Q: The target is cytochrome c from Gammaproteobacteria: MKLKTILNPGWVVALGLAVSAFAGSAQAADPRAGAKFYNMHCASCHGTRGKPRMPGVPDFSRGEALFRADSDLIRSIESGQGVMPAFRGLLSTYEMLDVIAYLRTLR

The starting nanobody, numbered sequentially along its chain, is: EVQLVESGGGLVQPGGSLRLSCAASGRTDSIIELGWFRQAPGKGRELVASIATIDDDIYYPDSVEGRFTISRDNAKRMVYLQMNSLRAEDTAVYYCAAMAPSPRVAYSVYWGQGTQVTVSS

This is the structural model for those sequences.
């Protein structure tokens, strides 16, 4: 998909139009960056590609715990839940959205 | 931008069956997951069935597996929940839900108004 190719960097404005050089654009969530953050911070408990190795941890490859709005998932990641640590201050909101975008590719 | 309307709730005896229907309208082409949730009095809302739109992969929690069946008719934009072997603990308001993009890139859950299911002898 053309949109996937540009999700990692900030939007590169085509220089053929001078007006586009001034456009600040909200970055779409980037599932490739999300995979990197997930593997760094989440995979030890949630498993590679979302398949956990211990009971009681949701299986993201089956969509467990993911039928929730992005805002609800961000709250869980920010504050932690049970044995899951809080990530407020460790990941930005944009990085959390990237992780969530990655999780939604695993089903 | 997605609207959902449930129907089919009612009063049923234990061991009975009931079929819920949900009509979806609006931007239904962007829905990535459809499901049914329920909320019993004094409890939080819980998922009871979901179906992914890309491959029709289905999930049920243990509490309803083997008794409830989710299905959909994409041409009619309908989602169904067949509930068999009903128990008193299945008494709840049942909500149809759809996960789809909001006007930006974030995903939101869209809810119907709910339909009451009461299982009582």
């Amino acid at each position: 998909m053309k949109l996937k190719t540009i999700l990692n960097p900030g939007w590169v404005v085509a220089l053929g139009l001078a007006v586009s050089a001034f456009a600040g654009s909200a970055q779409a969530a980037d599932p490739r960056a999300g995979a990197k953050f997930y593997n760094m911070h989440c995979a030890s408990c949630h498993g590679t590609r979302g398949k956990p190795r211990m009971p009681g941890v949701p299986d993201f490859s089956r969509g467990e715990a993911l039928f929730r709005a992005d805002s609800d998932l961000i709250r869980s990641i920010e504050s932690g839940q049970g044995v899951m640590p809080a990530f407020r201050g460790l990941l930005s909101t944009y990085e959390m959205l990237d992780v969530i975008a990655y999780l939604r590719t695993l089903r | 931008e997605v609207q959902l309307v449930e129907s089919g709730g009612g009063l049923v005896q234990p061991g009975g069956s009931l079929r819920l229907s949900c009509a979806a309208s609006g931007r239904t082409d962007s829905i990535i997951e459809l499901g049914w949730f329920r909320q019993a009095p004094g409890k939080g809302r819980e998922l009871v069935a979901s179906i992914a739109t890309i491959d029709d992969d289905i999930y049920y929690p243990d509490s309803v597996e083997g008794r409830f069946t989710i299905s959909r008719d994409n041409a009619k934009r309908m989602v169904y929940l067949q509930m068999n072997s009903l128990r008193a603990e299945d008494t709840a308001v049942y909500y149809c839900a759809a996960m789809a993009p909001s006007p930006r890139v974030a995903y939101s859950v869209y809810w119907g108004q709910g339909t009451q299911v009461t299982v009582s002898s």

All structures and outcomes here are computed predictions, not measurements. What does Ser50→Val in the binder's CDR2 do?

A: It ranks far lower than the starting design. Ser50 rests against the target's Phe67, and with valine the binder has no reliable predicted placement. A branched side chain may be too bulky here.

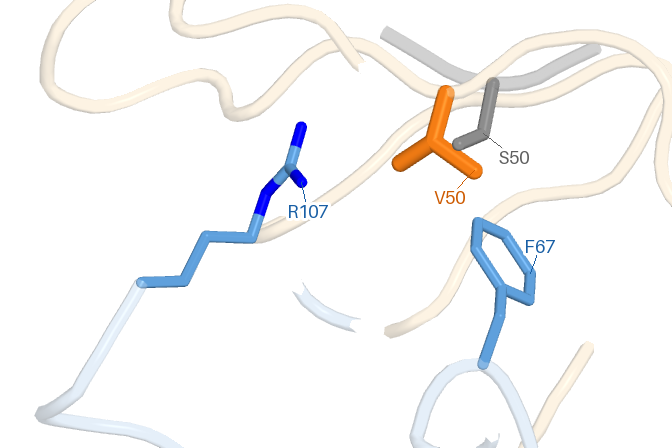
Ser50→Val near target Phe67 and Arg107, with the old side chain gray, the new one orange and target residues blue. The close-ups each come from a single predicted structure, whose polar contacts are dashed; the text counts only contacts that most of the models share.

Q: What about Ser108→Ile in CDR3?

A: That comes out far behind the start. Ser108 only grazes the target's Ala69, and the variant's binding mode is uncertain. So slight a contact does little to explain the drop.

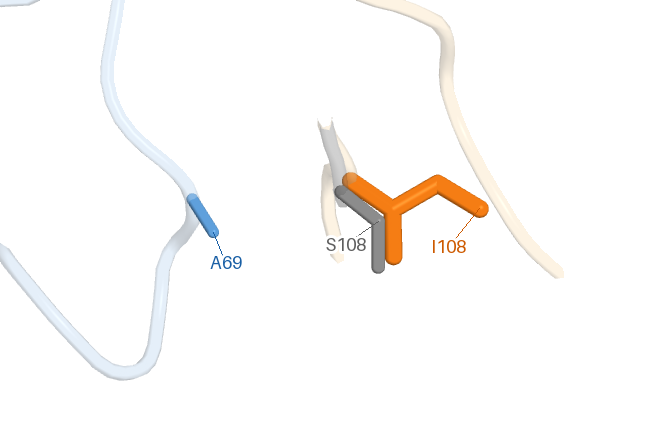
Ser108→Ile beside target Ala69.

Q: And Glu33→Trp in CDR1?

A: It is computed to be strongly unfavorable. Glu33 lies against the target's Phe67 and forms a salt bridge with its Arg107. Tryptophan removes the charge and adds a large ring, and either could be why no dependable complex emerges.

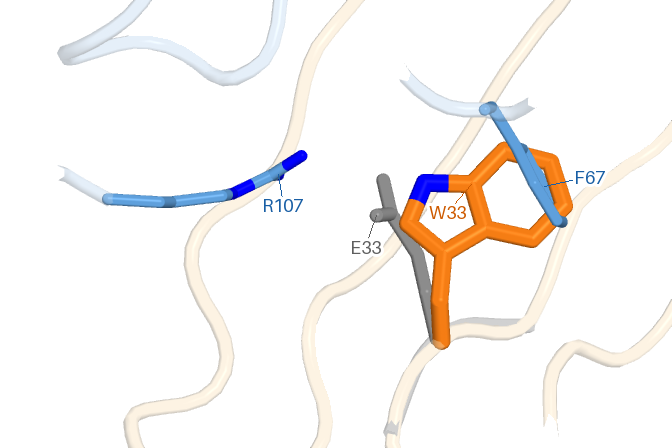
Glu33→Trp laid onto the earlier design's pose, with target Phe67 and Arg107.

Q: How does the neighboring swap, Leu34→Phe, fare?

A: It ranks lower than the start. Leu34 has only a glancing contact with the target's Phe67, and the variant cannot be placed reliably. This position usually faces a nanobody's core, so a larger ring might disturb the fold beneath the binding surface.

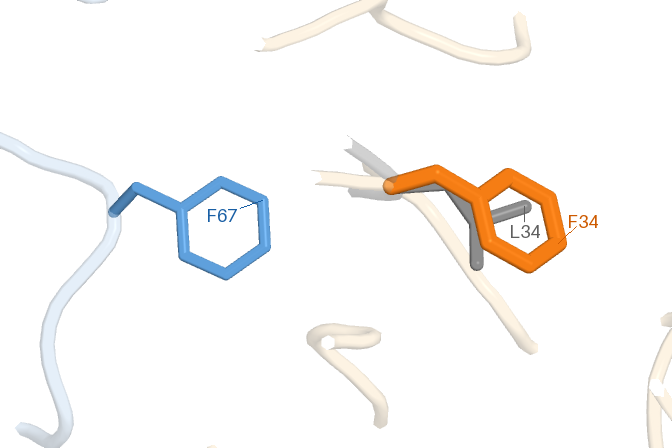
Leu34→Phe with target Phe67.

Q: What happens with Ala106→Arg in CDR3?

A: It falls far behind in the prediction, so the start remains the running best. Ala106 sits against the target's Asp70. Arginine could in principle pair with that acid, but no convincing arrangement appears, perhaps because the long side chain fits poorly.

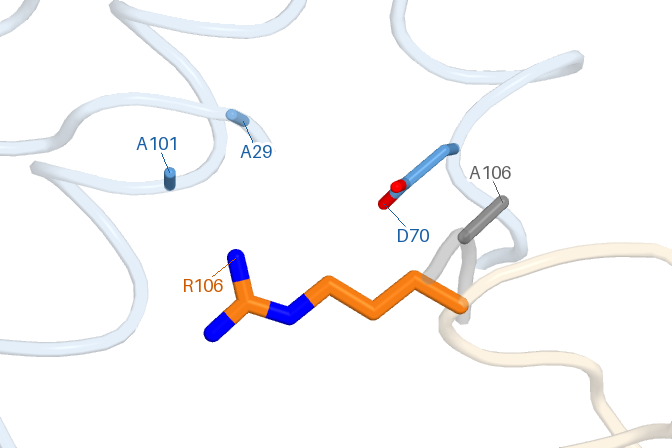
Ala106→Arg among target Ala29, Asp70 and Ala101.

Q: And Met99→Leu/Ala106→Asn, both in CDR3?

A: This variant comes out ahead and becomes the running best. Leu99 keeps methionine's contacts with the target's Phe67 and Arg104, while Asn106 only brushes the target's Ala29, Asp70 and Leu97. The less flexible leucine may fill the same space more snugly, but neither swap can be credited separately.

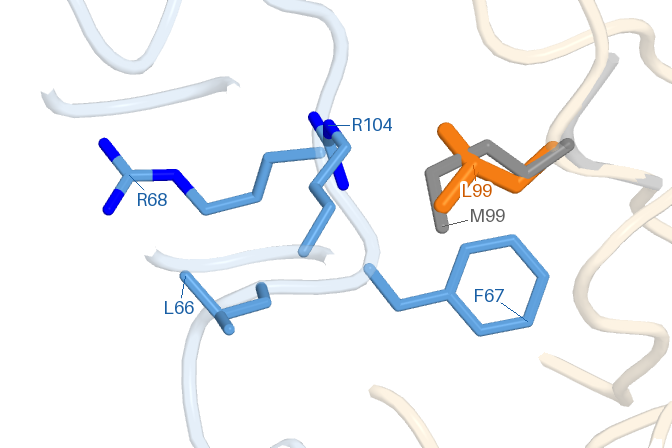
Met99→Leu with target Leu66, Phe67, Arg68 and Arg104.

Q: On that background, what does Tyr107→Leu in CDR3 do?

A: It ranks far lower. The binder's Tyr107 makes backbone hydrogen bonds with the target's Asp70 and leans on its Arg104. Leucine offers the same backbone yet yields no trustworthy complex, suggesting that the aromatic ring helps hold this stretch in place.

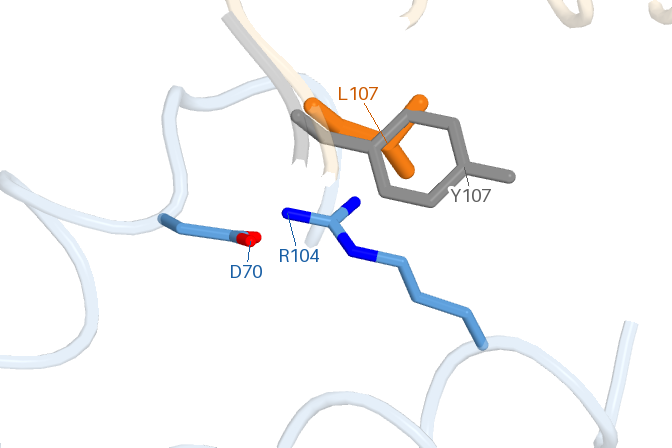
Tyr107→Leu with target Asp70 and Arg104.

Q: What about Ser50→Tyr?

A: The prediction puts it behind the running best. Tyrosine still meets the target's Phe67 and adds a hydrogen bond to the backbone of its Arg62. However, the target's Arg107 loses its contact with binder Ala52 and its backbone hydrogen bond with binder Asp57. The new bond seems not to repay that disruption.

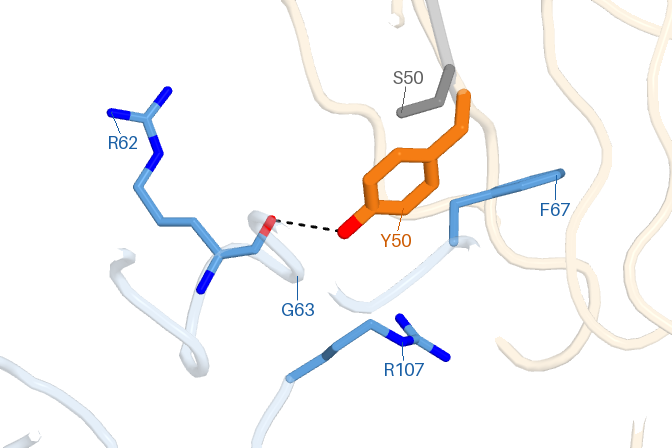
Ser50→Tyr with target Arg62, Gly63, Phe67 and Arg107.

Q: And Ile54→Ser in CDR2?

A: It ranks about level and is not carried forward. Neither side chain has a lasting contact with the target, which fits the indifference to trading a hydrophobic group for a small polar one.

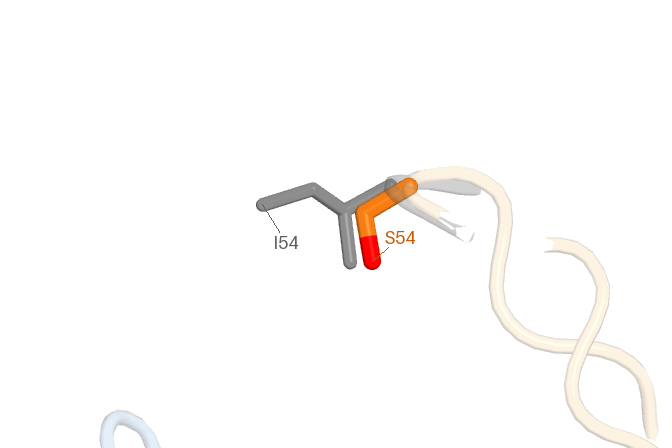
Ile54→Ser, with no target residue close enough to be drawn.

Q: How does Ser50→Leu compare?

A: It comes out far behind. Leucine reaches the target's Glu64 as well as Phe67, but binder Leu47 loses its hold on that ring. Binder Ala52's contact and Asp57's backbone hydrogen bond with target Arg107 also disappear. Valine, tyrosine and leucine are all larger than serine, so limited room is a plausible common cause.

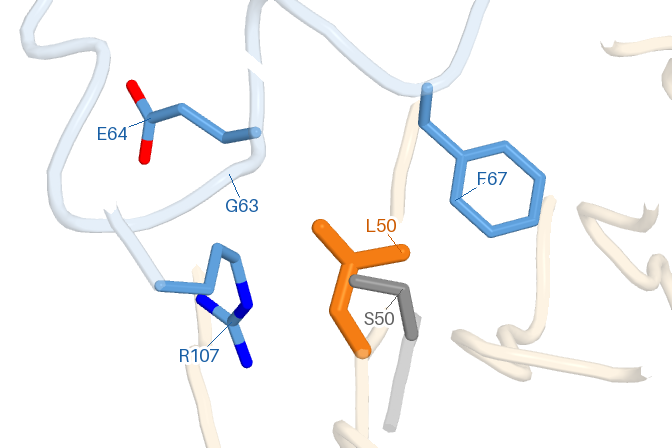
Ser50→Leu with target Gly63, Glu64, Phe67 and Arg107.

Q: What comes of Glu33→Ser/Leu99→Ile?

A: The pair is computed to be highly unfavorable, and the binder's position becomes uncertain. Serine cannot make Glu33's salt bridge to target Arg107, while isoleucine branches closer to the backbone where Leu99 meets target Phe67 and Arg104. Either or both could be responsible.

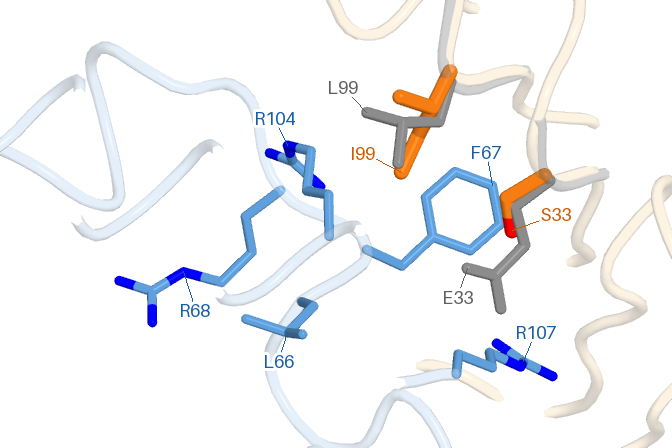
Glu33→Ser/Leu99→Ile laid onto the earlier design's pose, with target Leu66, Phe67, Arg68, Arg104 and Arg107.

Q: And Leu99→His alone?

A: That ranks far lower. Leucine gives the target's Phe67 and Arg104 a nonpolar surface to lie against, and with histidine no clear binding mode is predicted. A flat, polar ring probably suits this spot less well than an aliphatic chain.

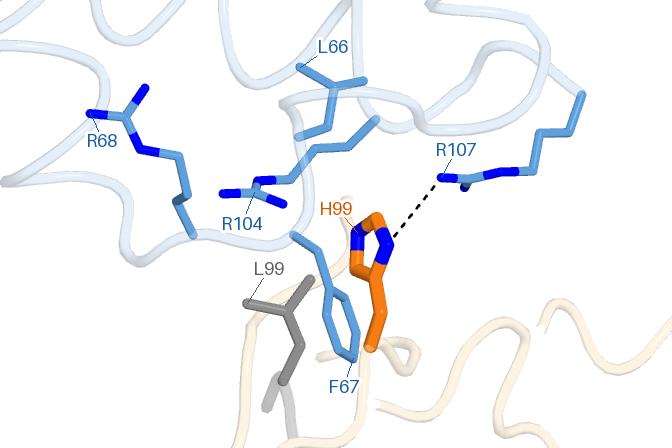
Leu99→His with target Leu66, Phe67, Arg68, Arg104 and Arg107.

Q: What does Asp55→Asn in CDR2 do?

A: It ranks higher, joining Leu99 and Asn106 in the running best. Asp55 has no consistent target contact, whereas Asn55 hydrogen-bonds to the backbone of target Arg107, plausibly because an amide can donate a bond that a carboxylate cannot. Binder Glu33 also settles against that arginine, and binder Tyr107 against target Asp70.

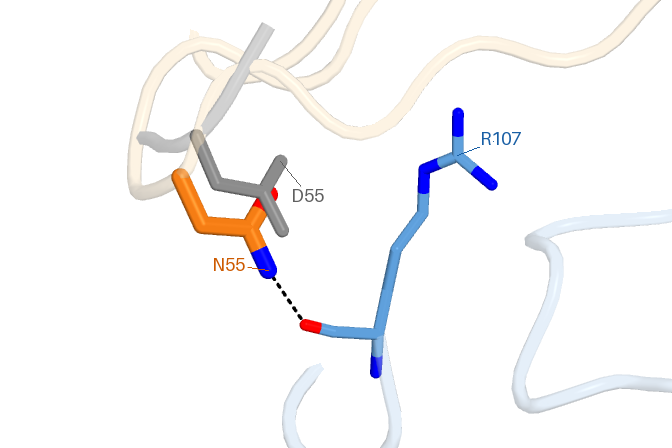
Asp55→Asn beside target Arg107.

Q: How about Asn106→Leu in CDR3?

A: It comes out roughly even, so Asn106 stays. Asparagine skims the target's Gln27, Ala29, Asp70 and Leu97, while leucine presses more closely on the latter two. Closer contact here brings no evident predicted gain.

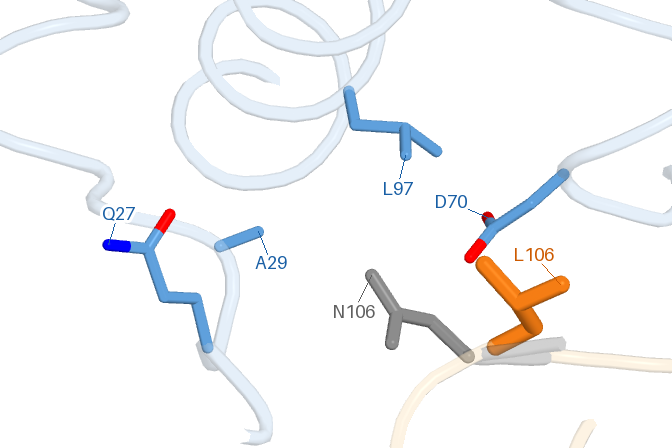
Asn106→Leu with target Gln27, Ala29, Asp70 and Leu97.

Q: And Glu33→Ser/Ala52→Pro, across CDR1 and CDR2?

A: This variant lands far behind the running best, with no well-defined complex. Both original residues touch the target's Arg107. Serine gives up the salt bridge and proline may distort CDR2, though their effects cannot be separated.

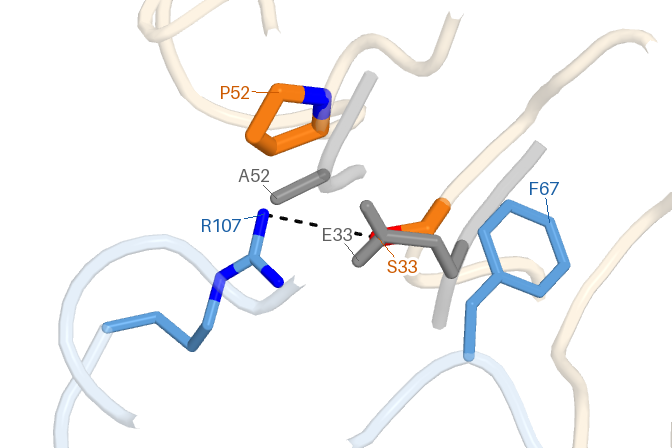
Glu33→Ser/Ala52→Pro with target Phe67 and Arg107.

Q: What happens with Gly35→Glu in CDR1?

A: It is computed to be very unfavorable. Gly35 lies just within reach of the target's Phe67, and glutamate leaves the docking unresolved. It probably pushes bulk and charge into space that the ring needs.

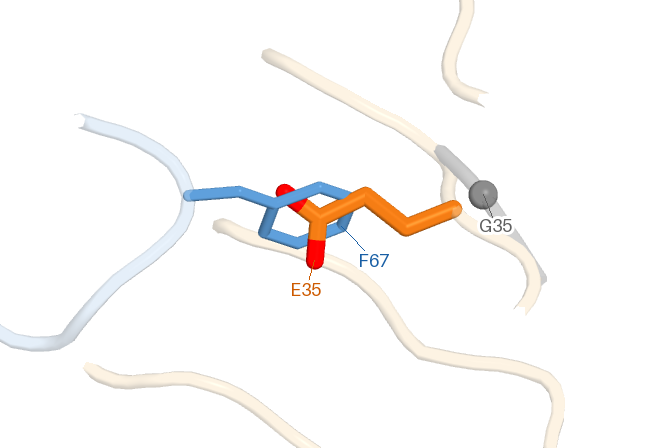
Gly35→Glu laid onto the earlier design's pose, with target Phe67.

Q: And Val105→Gly in CDR3?

A: It comes out ahead and becomes the running best. Neither residue keeps a regular contact with the target, so direct interactions do not explain the gain. The binder's neighboring Asn106 now rests against target Asp70, hinting that glycine lets the loop settle closer.

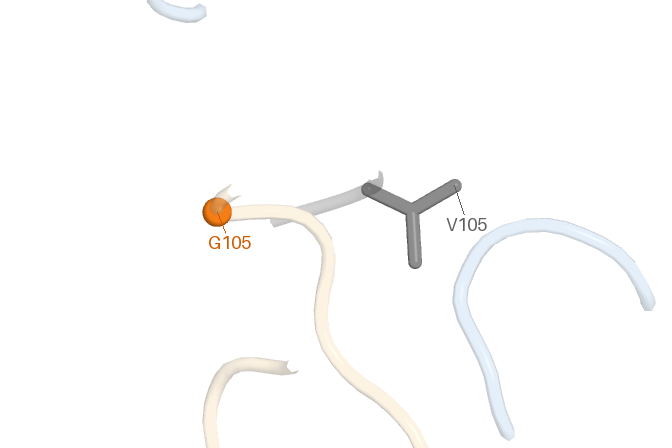
Val105→Gly, with the old binder laid onto the new pose and no target residue close enough to be drawn.

Q: Which design ranks highest overall?

A: The one carrying Asp55→Asn/Met99→Leu/Val105→Gly/Ala106→Asn. It ranks far above the start, with moderate confidence in its predicted interface. Its sequence is: EVQLVESGGGLVQPGGSLRLSCAASGRTDSIIELGWFRQAPGKGRELVASIATINDDIYYPDSVEGRFTISRDNAKRMVYLQMNSLRAEDTAVYYCAALAPSPRGNYSVYWGQGTQVTVSS

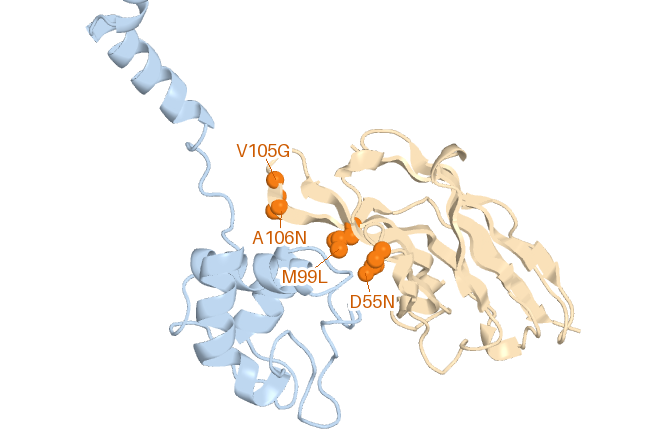
The whole final complex, with the target pale blue, the binder pale orange and side chains that differ from the start as orange spheres.

Q: What does this target want from a binder?

A: The predictions favor a mostly nonpolar cradle for the target's Phe67, built from the binder's framework Phe37 and Leu47 together with Ser50, Ala97, Leu99 and Val109. Binder positions 35 and 50 do best kept small, and position 99 suits leucine or methionine.

Around the target's Arg107, they favor salt bridges from binder Glu33 and Asp57, the small Ala52 alongside, and an amide at 55 to reach the arginine's backbone. At the target's Asp70 and Arg104, they favor the binder's aromatic Tyr107, with glycine nearby at 105. Binder position 106 accepts asparagine or leucine, and 54 accepts isoleucine or serine.

The binder swaps they disfavor are added bulk at 34, 35 or 50, histidine at 99, arginine at 106, leucine at 107 and isoleucine at 108. Every variant lacking Glu33 also falls far behind. A new contact is not expected to help if it costs the existing hold on the target's Phe67 or Arg107.